The target is a bacterial toxin of the BrnT family, and the chain shown may be only one domain of it. The binder is a nanobody, a single antibody domain that meets its target mainly through three loops, CDR1, CDR2 and CDR3. Residues are numbered sequentially along each chain.

Target sequence: MNNKNKFEWDENKRQSNIDKHGIDFEDAIQIFEDRMRVEAPSSQKGEERYITFGVVNEVVLAVVYTNRNNVKRIISARVAHENERRIYYFQE

Starting binder sequence: QVQLVESGGGSVQAGGSLRLSCAASGTTLGIVIMGWFRQAPGKEREGVAALRTQDGRTYYADSVKGRFTVSLDNAKNTVYLQMNSLKPEDTALYYCAALAVELSPNDQGVNLKYWGQGTQVTVSA

Predicted structure:
């Protein structure tokens, strides 16, 4: 069963993310095509969450997601802050 | 919380080699960069070498390129700095550093920086 990279989200969260950050989750999921992306897991009580820094359309985004039944559930997406971009572009 | 412990410092004559180690312990999930800084007396702390833990990409200061190598042993959560062809100007207190990202309850990433206590490297002419 190959359900990797399947995505879901709360539609109200998708709309509020567009209103707040100008980023549609349907576009933000392209971040997972960036093999140079940086992922940072969080082992908090309850649901596992991850933040990912990666490039979508030449802009570094920060995408928060969780894994749910082999599906990535997108929670938020925004343009990365400068300190986060520095993490992503870390080479030489 | 993350604790960083350096070892391997010491005195060596110019041209010699030393290998520094930095073991990370505690809540090491979320560490995305590990690396080395140094500070000589009367000078500002400077970055020496670092690597991204996920893919092993490295950075080196120009003054150490070709002489120093940073590497990671994921099984031991330990980063190393192999220092070859040492010069007197490499004399400094060497610090291990780690950068971690942690998610807040509000789904915001928080950058956390951790420092070791430092290990002295002295290179005599």
């Amino acid at each position: 069963m190959n359900n990797k990279n399947k995505f879901e989200w709360d539609e109200n969260k998708r709309q509020s993310n567009i209103d707040k950050h100008g980023i549609d989750f349907e576009d933000a999921i392209q971040i997972f095509e960036d093999r140079m992306r940086v992922e940072a897991p969080s082992s908090q009580k309850g649901e596992e969450r991850y933040i990912t820094f990666g490039v979508v359309n030449e802009v570094v985004l920060a995408v928060v997601y969780t894994n749910r039944n082999n599906v990535k559930r997108i929670i938020s997406a925004r343009v990365a802050h400068e300190n986060e971009r520095r993490i992503y572009y870390f080479q030489e | 919380q993350v604790q960083l412990v350096e070892s391997g410092g010491g005195s060596v004559q110019a041209g010699g080699s030393l290998r520094l180690s930095c073991a990370a312990s505690g809540t090491t999930l979320g560490i995305v960069i590990m690396g080395w800084f140094r500070q000589a007396p009367g000078k500002e702390r400077e970055g020496v070498a670092a690597l991204r833990t996920q893919d092993g990409r490295t950075y080196y200061a120009d003054s150490v390129k070709g002489r120093f190598t940073v590497s990671l042993d994921n099984a031991k959560n330990t980063v190393y700095l192999q220092m070859n062809s040492l010069k007197p100007e490499d004399t400094a207190l060497y610090y291990c550093a780690a950068l971690a990202v942690e998610l807040s309850p509000n789904d915001q990433g928080v950058n956390l920086k951790y420092w070791g206590q430092g290990t002295q490297v002295t290179v005599s002419a």

The site lies where strands, helices and loops of the toxin meet. It offers a greasy area, with V38, I51 and F53 on strands, I87 on a helix and F90 on a loop. Around this lie basic residues (K13, K20, R49, R78), an acidic one (E84), and polar ones such as H21, S76, H81 and N83. A binder could therefore use nonpolar, charged and hydrogen-bonding side chains, provided each faced a suitable partner.

Every structure here was computed, and every change in binding is a prediction, not a measurement. Each step altered the best design so far, called the reference. The starting binder was the first reference, and the model could not place it on the toxin with confidence, so its contacts were unknown.

## Step 1: G109L and N111Q

Both substitutions fell in CDR3. G109L put a bulky nonpolar side chain where there had been none, and N111Q lengthened a polar one. No contacts could be assigned to either old residue.

G109L with N111Q had roughly no predicted effect on binding, and the reference stayed as it was. The new residues had no dependable placement either, so the contacts do not explain the result.

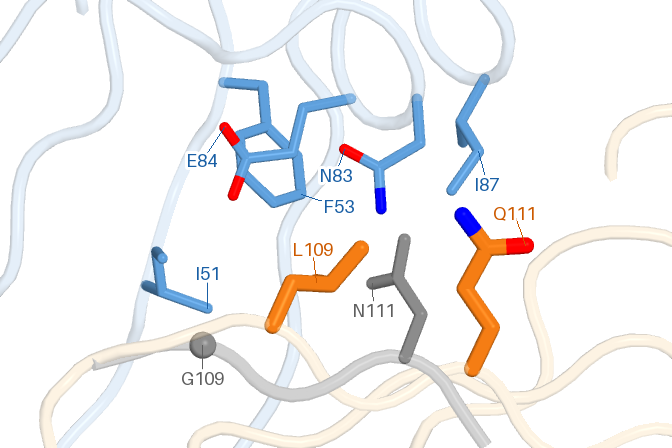
Close-up of G109L and N111Q, with the old side chains in gray, the new ones in orange and the target's I51, F53, N83, E84 and I87 in blue. The close-ups each come from a single predicted structure, whose polar contacts are dashed; the text follows the consensus of the predictions, so the two can differ.

## Step 2: R52S and D107V

R52S, in CDR2, replaced a long basic side chain with a small polar one. D107V, in CDR3, replaced an acid with a nonpolar residue. Neither old residue had a reliable contact.

Per the model, binding after R52S and D107V moved downward relative to the reference, which was kept. No trustworthy pose emerged. Both substitutions removed a charge, which may have mattered on so charged a surface, but the pair cannot be separated.

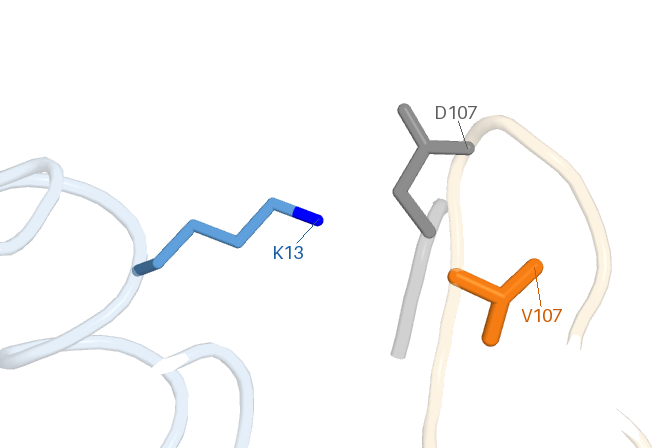
Close-up of D107V, with the old binder laid onto the new pose and the target's K13 drawn.

## Step 3: L51K and V101Q

L51K placed a positive charge in CDR2, and V101Q placed a polar amide in CDR3. Both old residues were nonpolar, with no contacts that could be trusted.

As for L51K with V101Q, the binder was predicted to end up binding worse, and the reference was retained. The new side chains could not be placed confidently. A plausible inference is that one or both positions favored nonpolar character.

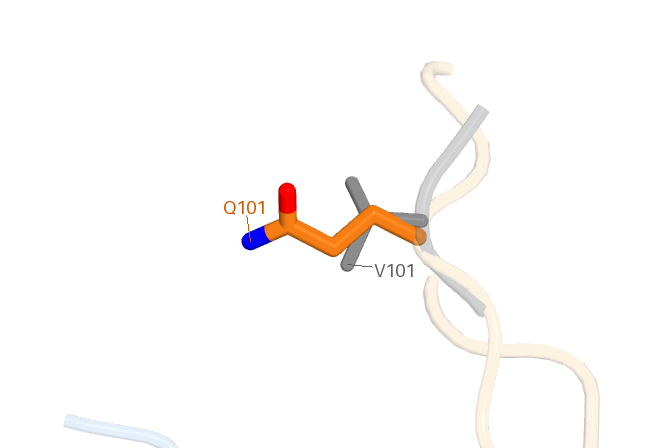
Close-up of V101Q, with the old binder laid onto the new pose and no target residue close enough to be drawn.

## Step 4: L51I and R52K

These neighboring CDR2 substitutions were conservative: L51I exchanged one branched nonpolar side chain for another, and R52K kept the positive charge. The reference still offered no firm contacts for L51 or R52.

Predicted binding with L51I and R52K held at about the same level, so the reference did not change. The pose remained uncertain. Preserving the chemical character of both residues may be why little shifted.

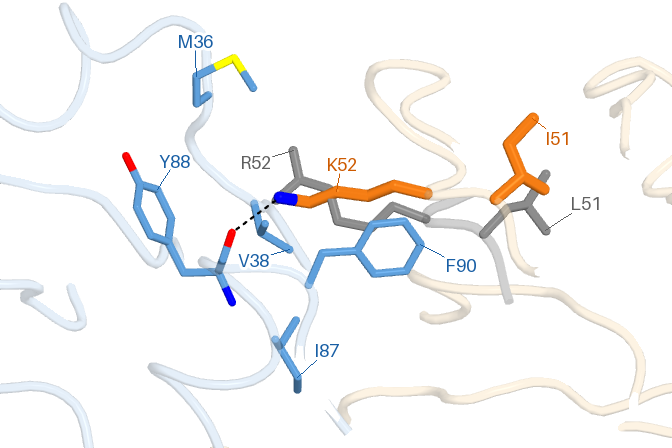
Close-up of R52K and L51I, with the target's M36, V38, I87, Y88 and F90 drawn.

## Step 5: I33V and Y59F

I33V trimmed a nonpolar side chain in CDR1. Y59F removed a hydroxyl in CDR2 but kept the aromatic ring. What the old residues touched was not known.

The sequence containing I33V and Y59F was predicted to bind the target with about the same tightness, and it did not replace the reference. With no confident contacts, the most that can be inferred is that two such mild changes were tolerated together.

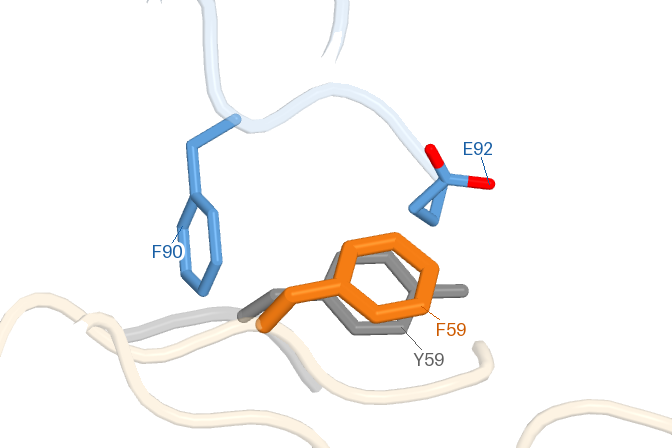
Close-up of Y59F, with the target's F90 and E92 drawn.

## Step 6: L51F and Y59N

Both substitutions were in CDR2. L51F introduced an aromatic ring, while Y59N exchanged one for a short polar amide. L51 and Y59 had no dependable contacts in the reference.

If you made L51F and Y59N in this binder, binding to the target was predicted to stay about where it was, so the reference remained. Here the model did place the new residues: F51 just reached the target's F90, while N59 lay against F90 and hydrogen-bonded to its backbone. That new polar contact may have made up for the lost ring.

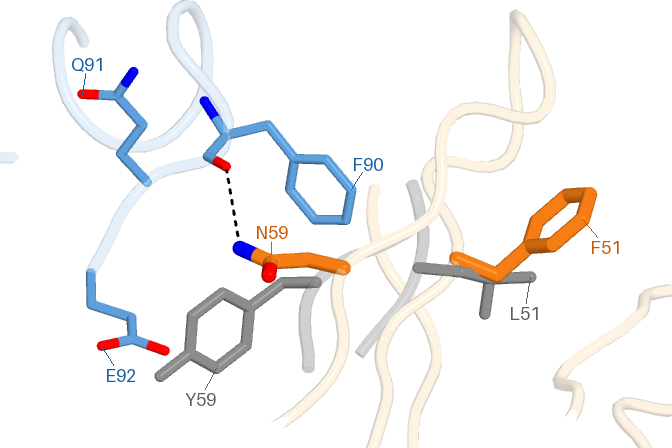
Close-up of Y59N and L51F, with the target's F90, Q91 and E92 drawn.

## Step 7: Q54F and L103Q

Q54F put a large aromatic group in place of a polar CDR2 side chain, and L103Q did roughly the reverse in CDR3, swapping a nonpolar residue for an amide. Neither old side chain had a settled position.

Q54F with L103Q weakened predicted binding, and the reference was kept. No confident contacts appeared for F54 or Q103. The reversal of polarity at both positions is a possible cause, though either substitution could have been responsible.

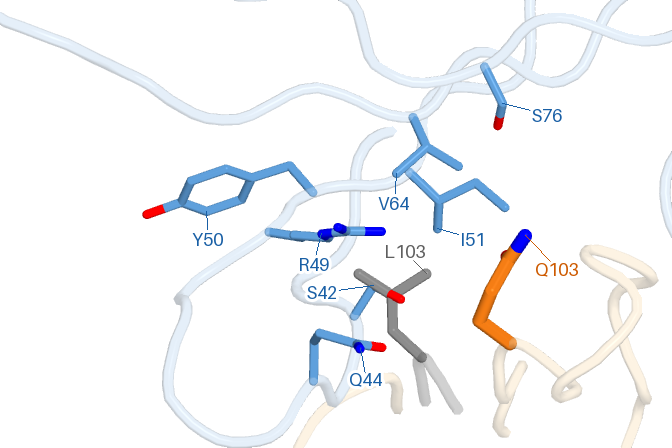
Close-up of L103Q, with the target's S42, Q44, R49, Y50, I51, V64 and S76 drawn.

## Step 8: G30N and R52A

G30N gave CDR1 a polar side chain where glycine had none. R52A cut the basic CDR2 side chain down to a methyl group. The old contacts were again unresolved.

Per the model, binding after G30N and R52A moved downward relative to the reference, which stayed in place. The pose was not reliable. Loss of the long, charged arginine is a reasonable suspect, but G30N changed at the same time.

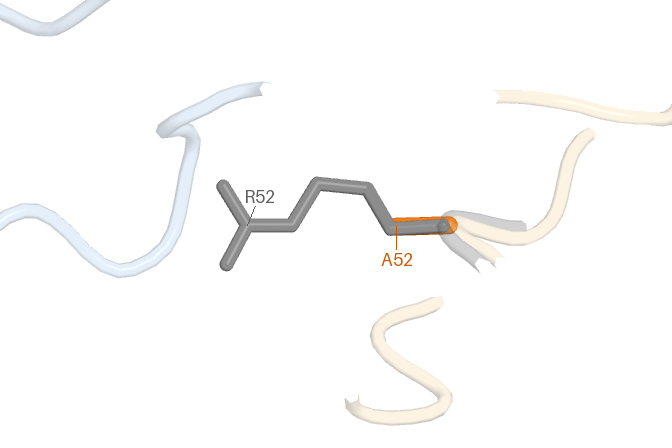
Close-up of R52A, with the old binder laid onto the new pose and no target residue close enough to be drawn.

## Step 9: Q108E and G109A

In CDR3, Q108E turned a neutral amide into an acid of similar size, and G109A added a single methyl group. No firm contacts were known for Q108 or G109.

As for Q108E with G109A, the binder was predicted to end up binding better, and this design became the new reference. E108 formed a salt bridge with the target's R78, while A109 only grazed I51, R78 and E84. A negative charge suits this basic neighborhood, which probably helped, though the two substitutions were not tested apart.

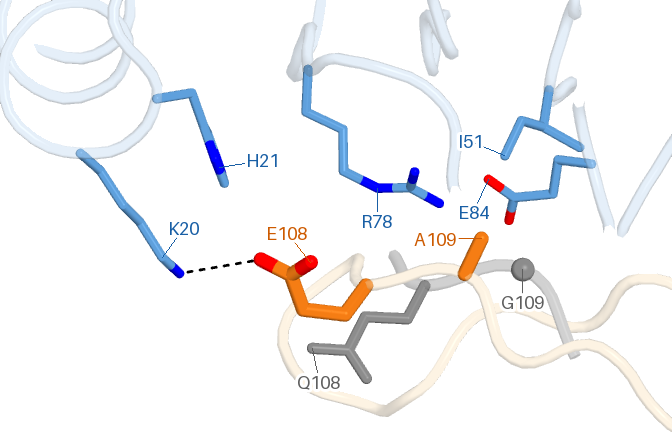
Close-up of G109A and Q108E, with the target's K20, H21, I51, R78 and E84 drawn.

## Step 10: I33S and D107G

I33S replaced a nonpolar CDR1 residue with a small polar one, and D107G removed an acidic CDR3 side chain. In the new reference, I33 nestled against the target's I87 and F90, and D107 made a salt bridge with R49.

Predicted binding with I33S and D107G worsened, so the reference was unchanged. Neither S33 nor G107 had a dependable placement. The pair gave up a greasy contact and a charge pairing, and either loss could have contributed.

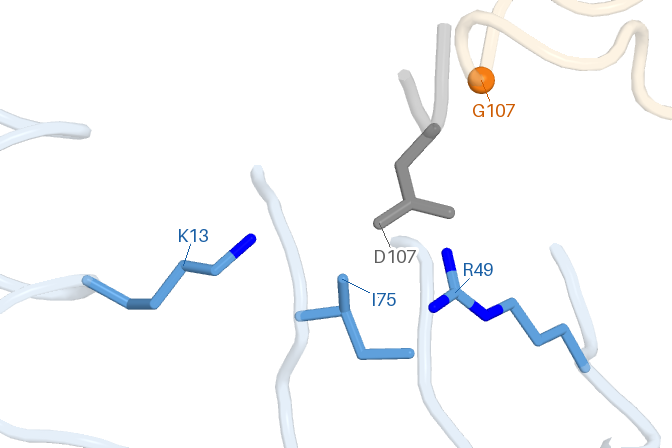
Close-up of D107G, with the target's K13, R49 and I75 drawn.

## Step 11: N106D and N111D

Both CDR3 substitutions turned a neutral amide into an acid of similar size. N106 had no steady contact with the target, and N111 came only marginally close to N83 and E84.

The sequence containing N106D and N111D was predicted to bind the target far more tightly, and it became the reference. D111 hydrogen-bonded to H81 and N83, despite sitting near the like charge of E84. D106 merely brushed K13. Elsewhere, D107's backbone hydrogen-bonded to S76, and E108 exchanged its salt bridge with R78 for a hydrogen bond to H21. The polar contacts of D111 offer a likely reason, but N106D was never isolated.

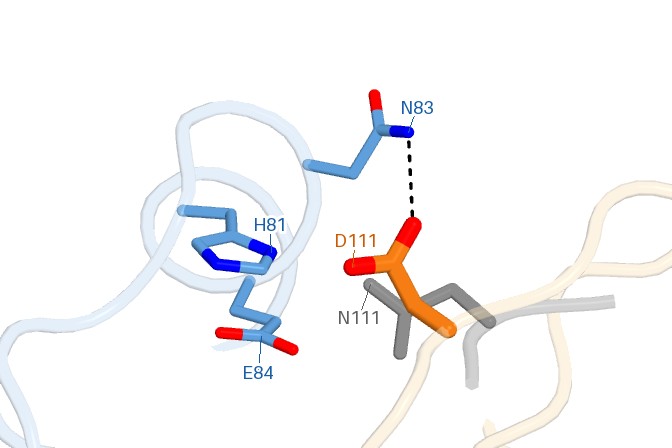
Close-up of N111D, with the target's H81, N83 and E84 drawn.

## Step 12: R57K and D111E

R57K kept a positive charge in CDR2, and D111E kept a negative one in CDR3 on a longer side chain. R57 had rested against F90, while D111 had hydrogen-bonded to H81 and N83 beside E84.

If you made R57K and D111E in this binder, predicted binding stayed about put, and the reference was not replaced. K57 still covered F90. E111 kept the bond to H81 but not the one to N83, and remained near E84's like charge. Conserved charge and mostly conserved contacts fit the small effect.

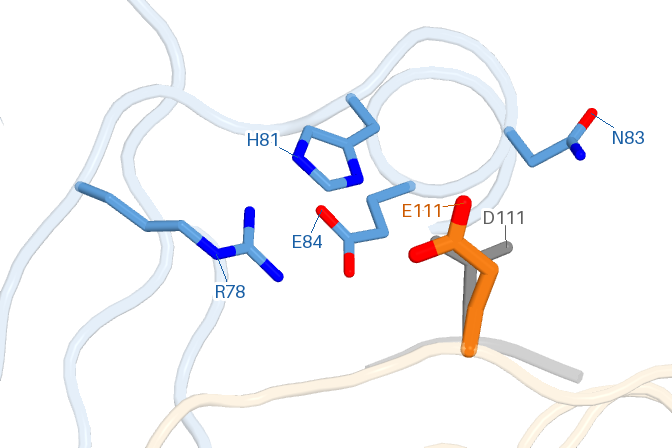
Close-up of D111E, with the target's R78, H81, N83 and E84 drawn.

## Step 13: D107Q and D111G

D107Q neutralized one CDR3 acid, and D111G deleted the side chain of another. D107 had paired with R49, lain against I75 and bonded to S76 through its own backbone. D111 had bonded to H81 and N83.

D107Q with D111G greatly weakened predicted binding, and the reference was kept. No confident contacts remained for either residue. Losing two acidic side chains at once probably cost important polar contacts, but the share of each is unknown.

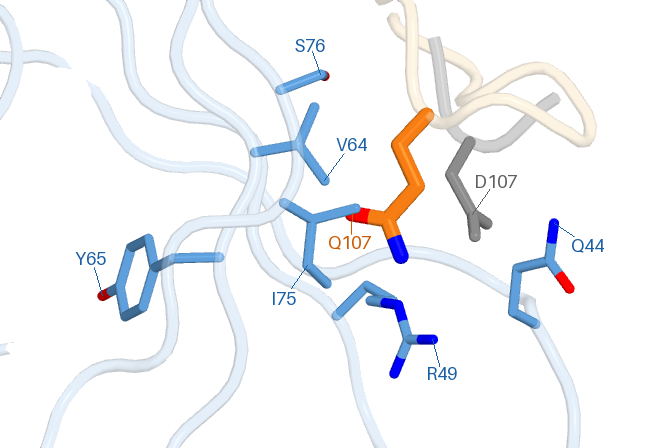
Close-up of D107Q, with the variant laid onto the earlier design's pose and the target's Q44, R49, V64, Y65, I75 and S76 drawn.

## Step 14: Q54N and D107E

Q54N shortened a CDR2 amide, and D107E lengthened a CDR3 acid. Q54 had lain along V38 and hydrogen-bonded to the backbone of E39. D107 had its salt bridge with R49, its contact with I75 and its backbone bond to S76.

Per the model, binding after Q54N and D107E moved downward relative to the reference, which stayed. N54 only skimmed V38 and E39. E107 paired with both K13 and R49 and kept the S76 bond, but no longer rested on I75. E108 also regained a salt bridge with R78. The extra charge pairings did not compensate, perhaps because the shorter amide reached less well.

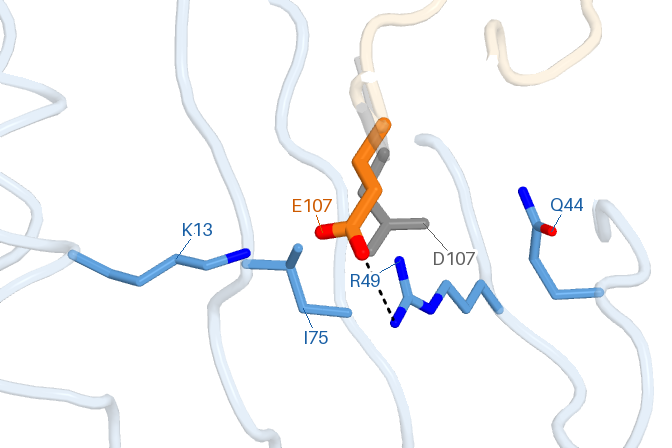
Close-up of D107E, with the target's K13, Q44, R49 and I75 drawn.

## Step 15: Q54N and E108Y

Q54N appeared again, now beside E108Y, which replaced a CDR3 acid with a large aromatic residue. Q54 had touched V38 and E39 as before. E108 had formed a salt bridge with K20 and a hydrogen bond to H21.

As for Q54N with E108Y, the binder was predicted to end up binding far worse, and the reference held its place. Neither new residue could be placed with confidence. Tyrosine lacks the negative charge that had met K20, a likely part of the loss.

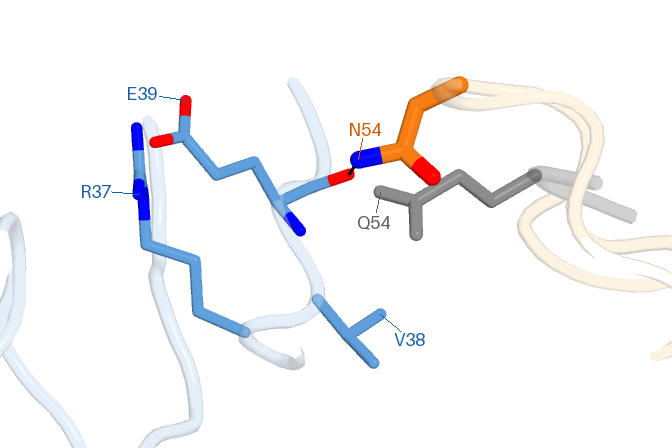
Close-up of Q54N, with the target's R37, V38 and E39 drawn.

## Step 16: L29E and E108Q

L29E put an acid into CDR1, and E108Q removed the negative charge from CDR3 while nearly preserving size. L29 had covered P41 and S42, and E108 had engaged K20 and H21.

Predicted binding with L29E and E108Q worsened sharply, so the reference did not move. E29 was left with a glancing touch on P41, and Q108 with one on R78. Some CDR1 and CDR2 contacts were gained, but D107's backbone bond to S76 was lost. The missing charge at 108 is a probable contributor, alongside the new one at 29.

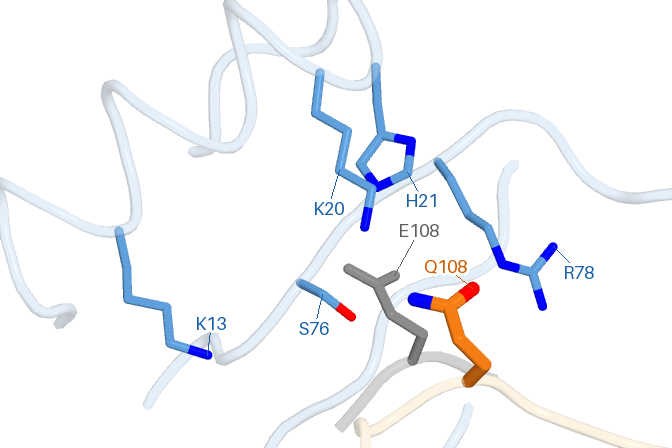
Close-up of E108Q, with the target's K13, K20, H21, S76 and R78 drawn.

## Step 17: R52Q and V110W

R52Q replaced the basic CDR2 side chain with a neutral amide, and V110W greatly enlarged a CDR3 residue. R52 had lain against V38 and F90 and hydrogen-bonded to the backbone of I87. V110 had scarcely met R78 and E84.

The sequence containing R52Q and V110W was predicted to bind the target far more loosely, and the reference was retained. Neither new residue had a reliable position. The shorter, uncharged side chain at 52 and the bulk at 110 are both possible causes.

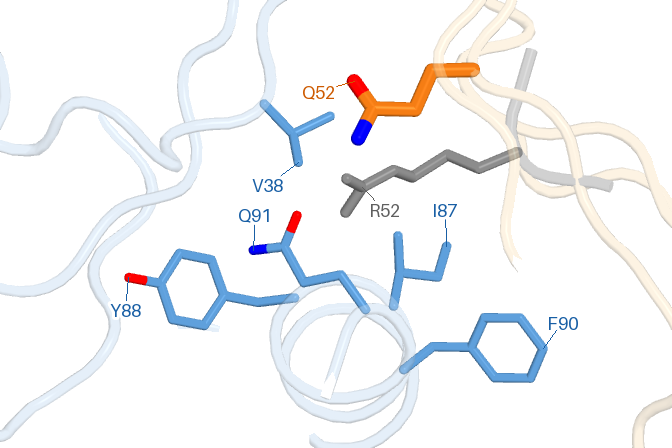
Close-up of R52Q, with the target's V38, I87, Y88, F90 and Q91 drawn.

## Step 18: G30N and V32W

Both substitutions were in CDR1. G30N added a polar side chain, and V32W exchanged a modest nonpolar one for a large aromatic. G30 had come only slightly near P41, while V32 had leaned on I87.

If you made G30N and V32W in this binder, predicted binding went up, and the design became the reference. W32 spread over V38, E39, A40, I51, F53 and I87, and N30 hydrogen-bonded to S42. E108 added a salt bridge with K13, and K113 a hydrogen bond to N83, although L29, Q54 and A109 each lost a contact. The broad nonpolar surface of tryptophan probably helped, but N30 may have shared in the gain.

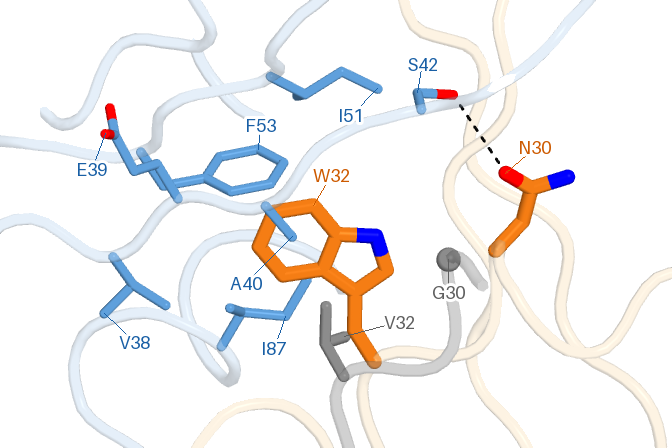
Close-up of V32W and G30N, with the target's V38, E39, A40, S42, I51, F53 and I87 drawn.

## Step 19: R57F and D111S

R57F replaced a basic CDR2 side chain with an aromatic one, and D111S replaced a CDR3 acid with a small neutral residue. R57 had rested on F90. D111 had bonded to H81 while lying close to E84.

R57F with D111S had roughly no predicted effect on binding, and the reference stood. F57 still covered F90. S111 gave up H81 but hydrogen-bonded to E84, and K113 lost its bond to N83. Relief from the like charge near E84 may have balanced the lost contacts.

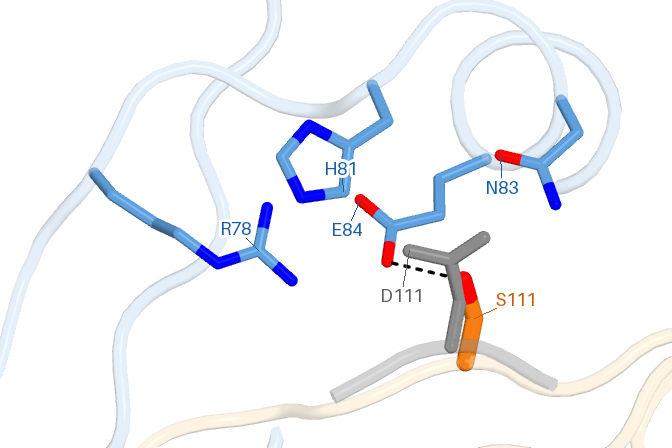
Close-up of D111S, with the target's R78, H81, N83 and E84 drawn.

## The resulting design

The best design overall was the one from step 18. It carried G30N, V32W, N106D, Q108E, G109A and N111D, and was predicted to bind far more tightly than the starting binder, with a confidently modelled interface.

Best design sequence: QVQLVESGGGSVQAGGSLRLSCAASGTTLNIWIMGWFRQAPGKEREGVAALRTQDGRTYYADSVKGRFTVSLDNAKNTVYLQMNSLKPEDTALYYCAALAVELSPDDEAVDLKYWGQGTQVTVSA

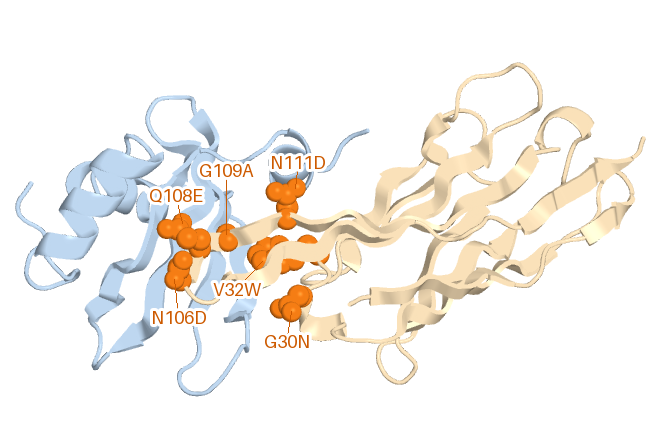
The whole complex, with the target in pale blue, the binder in pale orange and the side chains that differ from the start shown as orange spheres.

## What this target wants from a binder

The predictions favor a nonpolar center ringed by well-placed charge. In CDR1, position 32 suits a broad aromatic side chain over V38, I51, F53 and I87, though tryptophan was tested only with N30. I33 adds nonpolar contact with I87 and F90; valine appeared tolerable there, while serine came with a loss. V101 and L103 extend the greasy contact in CDR3, and the polar replacements tried at each accompanied weaker predicted binding.

In CDR3, the predictions favor acids at 107 and 108. D107 meets R49, and every replacement tried, even glutamate, coincided with a loss. E108 meets K13, K20 and H21, and both tyrosine and glutamine coincided with large losses. Position 111 is more forgiving: aspartate, glutamate and serine looked workable, whereas glycine came with a large loss.

In CDR2, a long basic side chain is the safer choice at 52. Lysine was tolerated before the pose was clear, while serine, alanine and glutamine all accompanied losses. Glutamine is favored at 54, since neither asparagine nor phenylalanine fared well. Position 57 needs only something that can cover F90, whether arginine, lysine or phenylalanine.

What to avoid, then, is stripping acids from 107 and 108, shortening or neutralizing 52, and putting polar groups into the nonpolar center. Because substitutions came in pairs, these lessons describe patterns, not the proven effect of any single residue.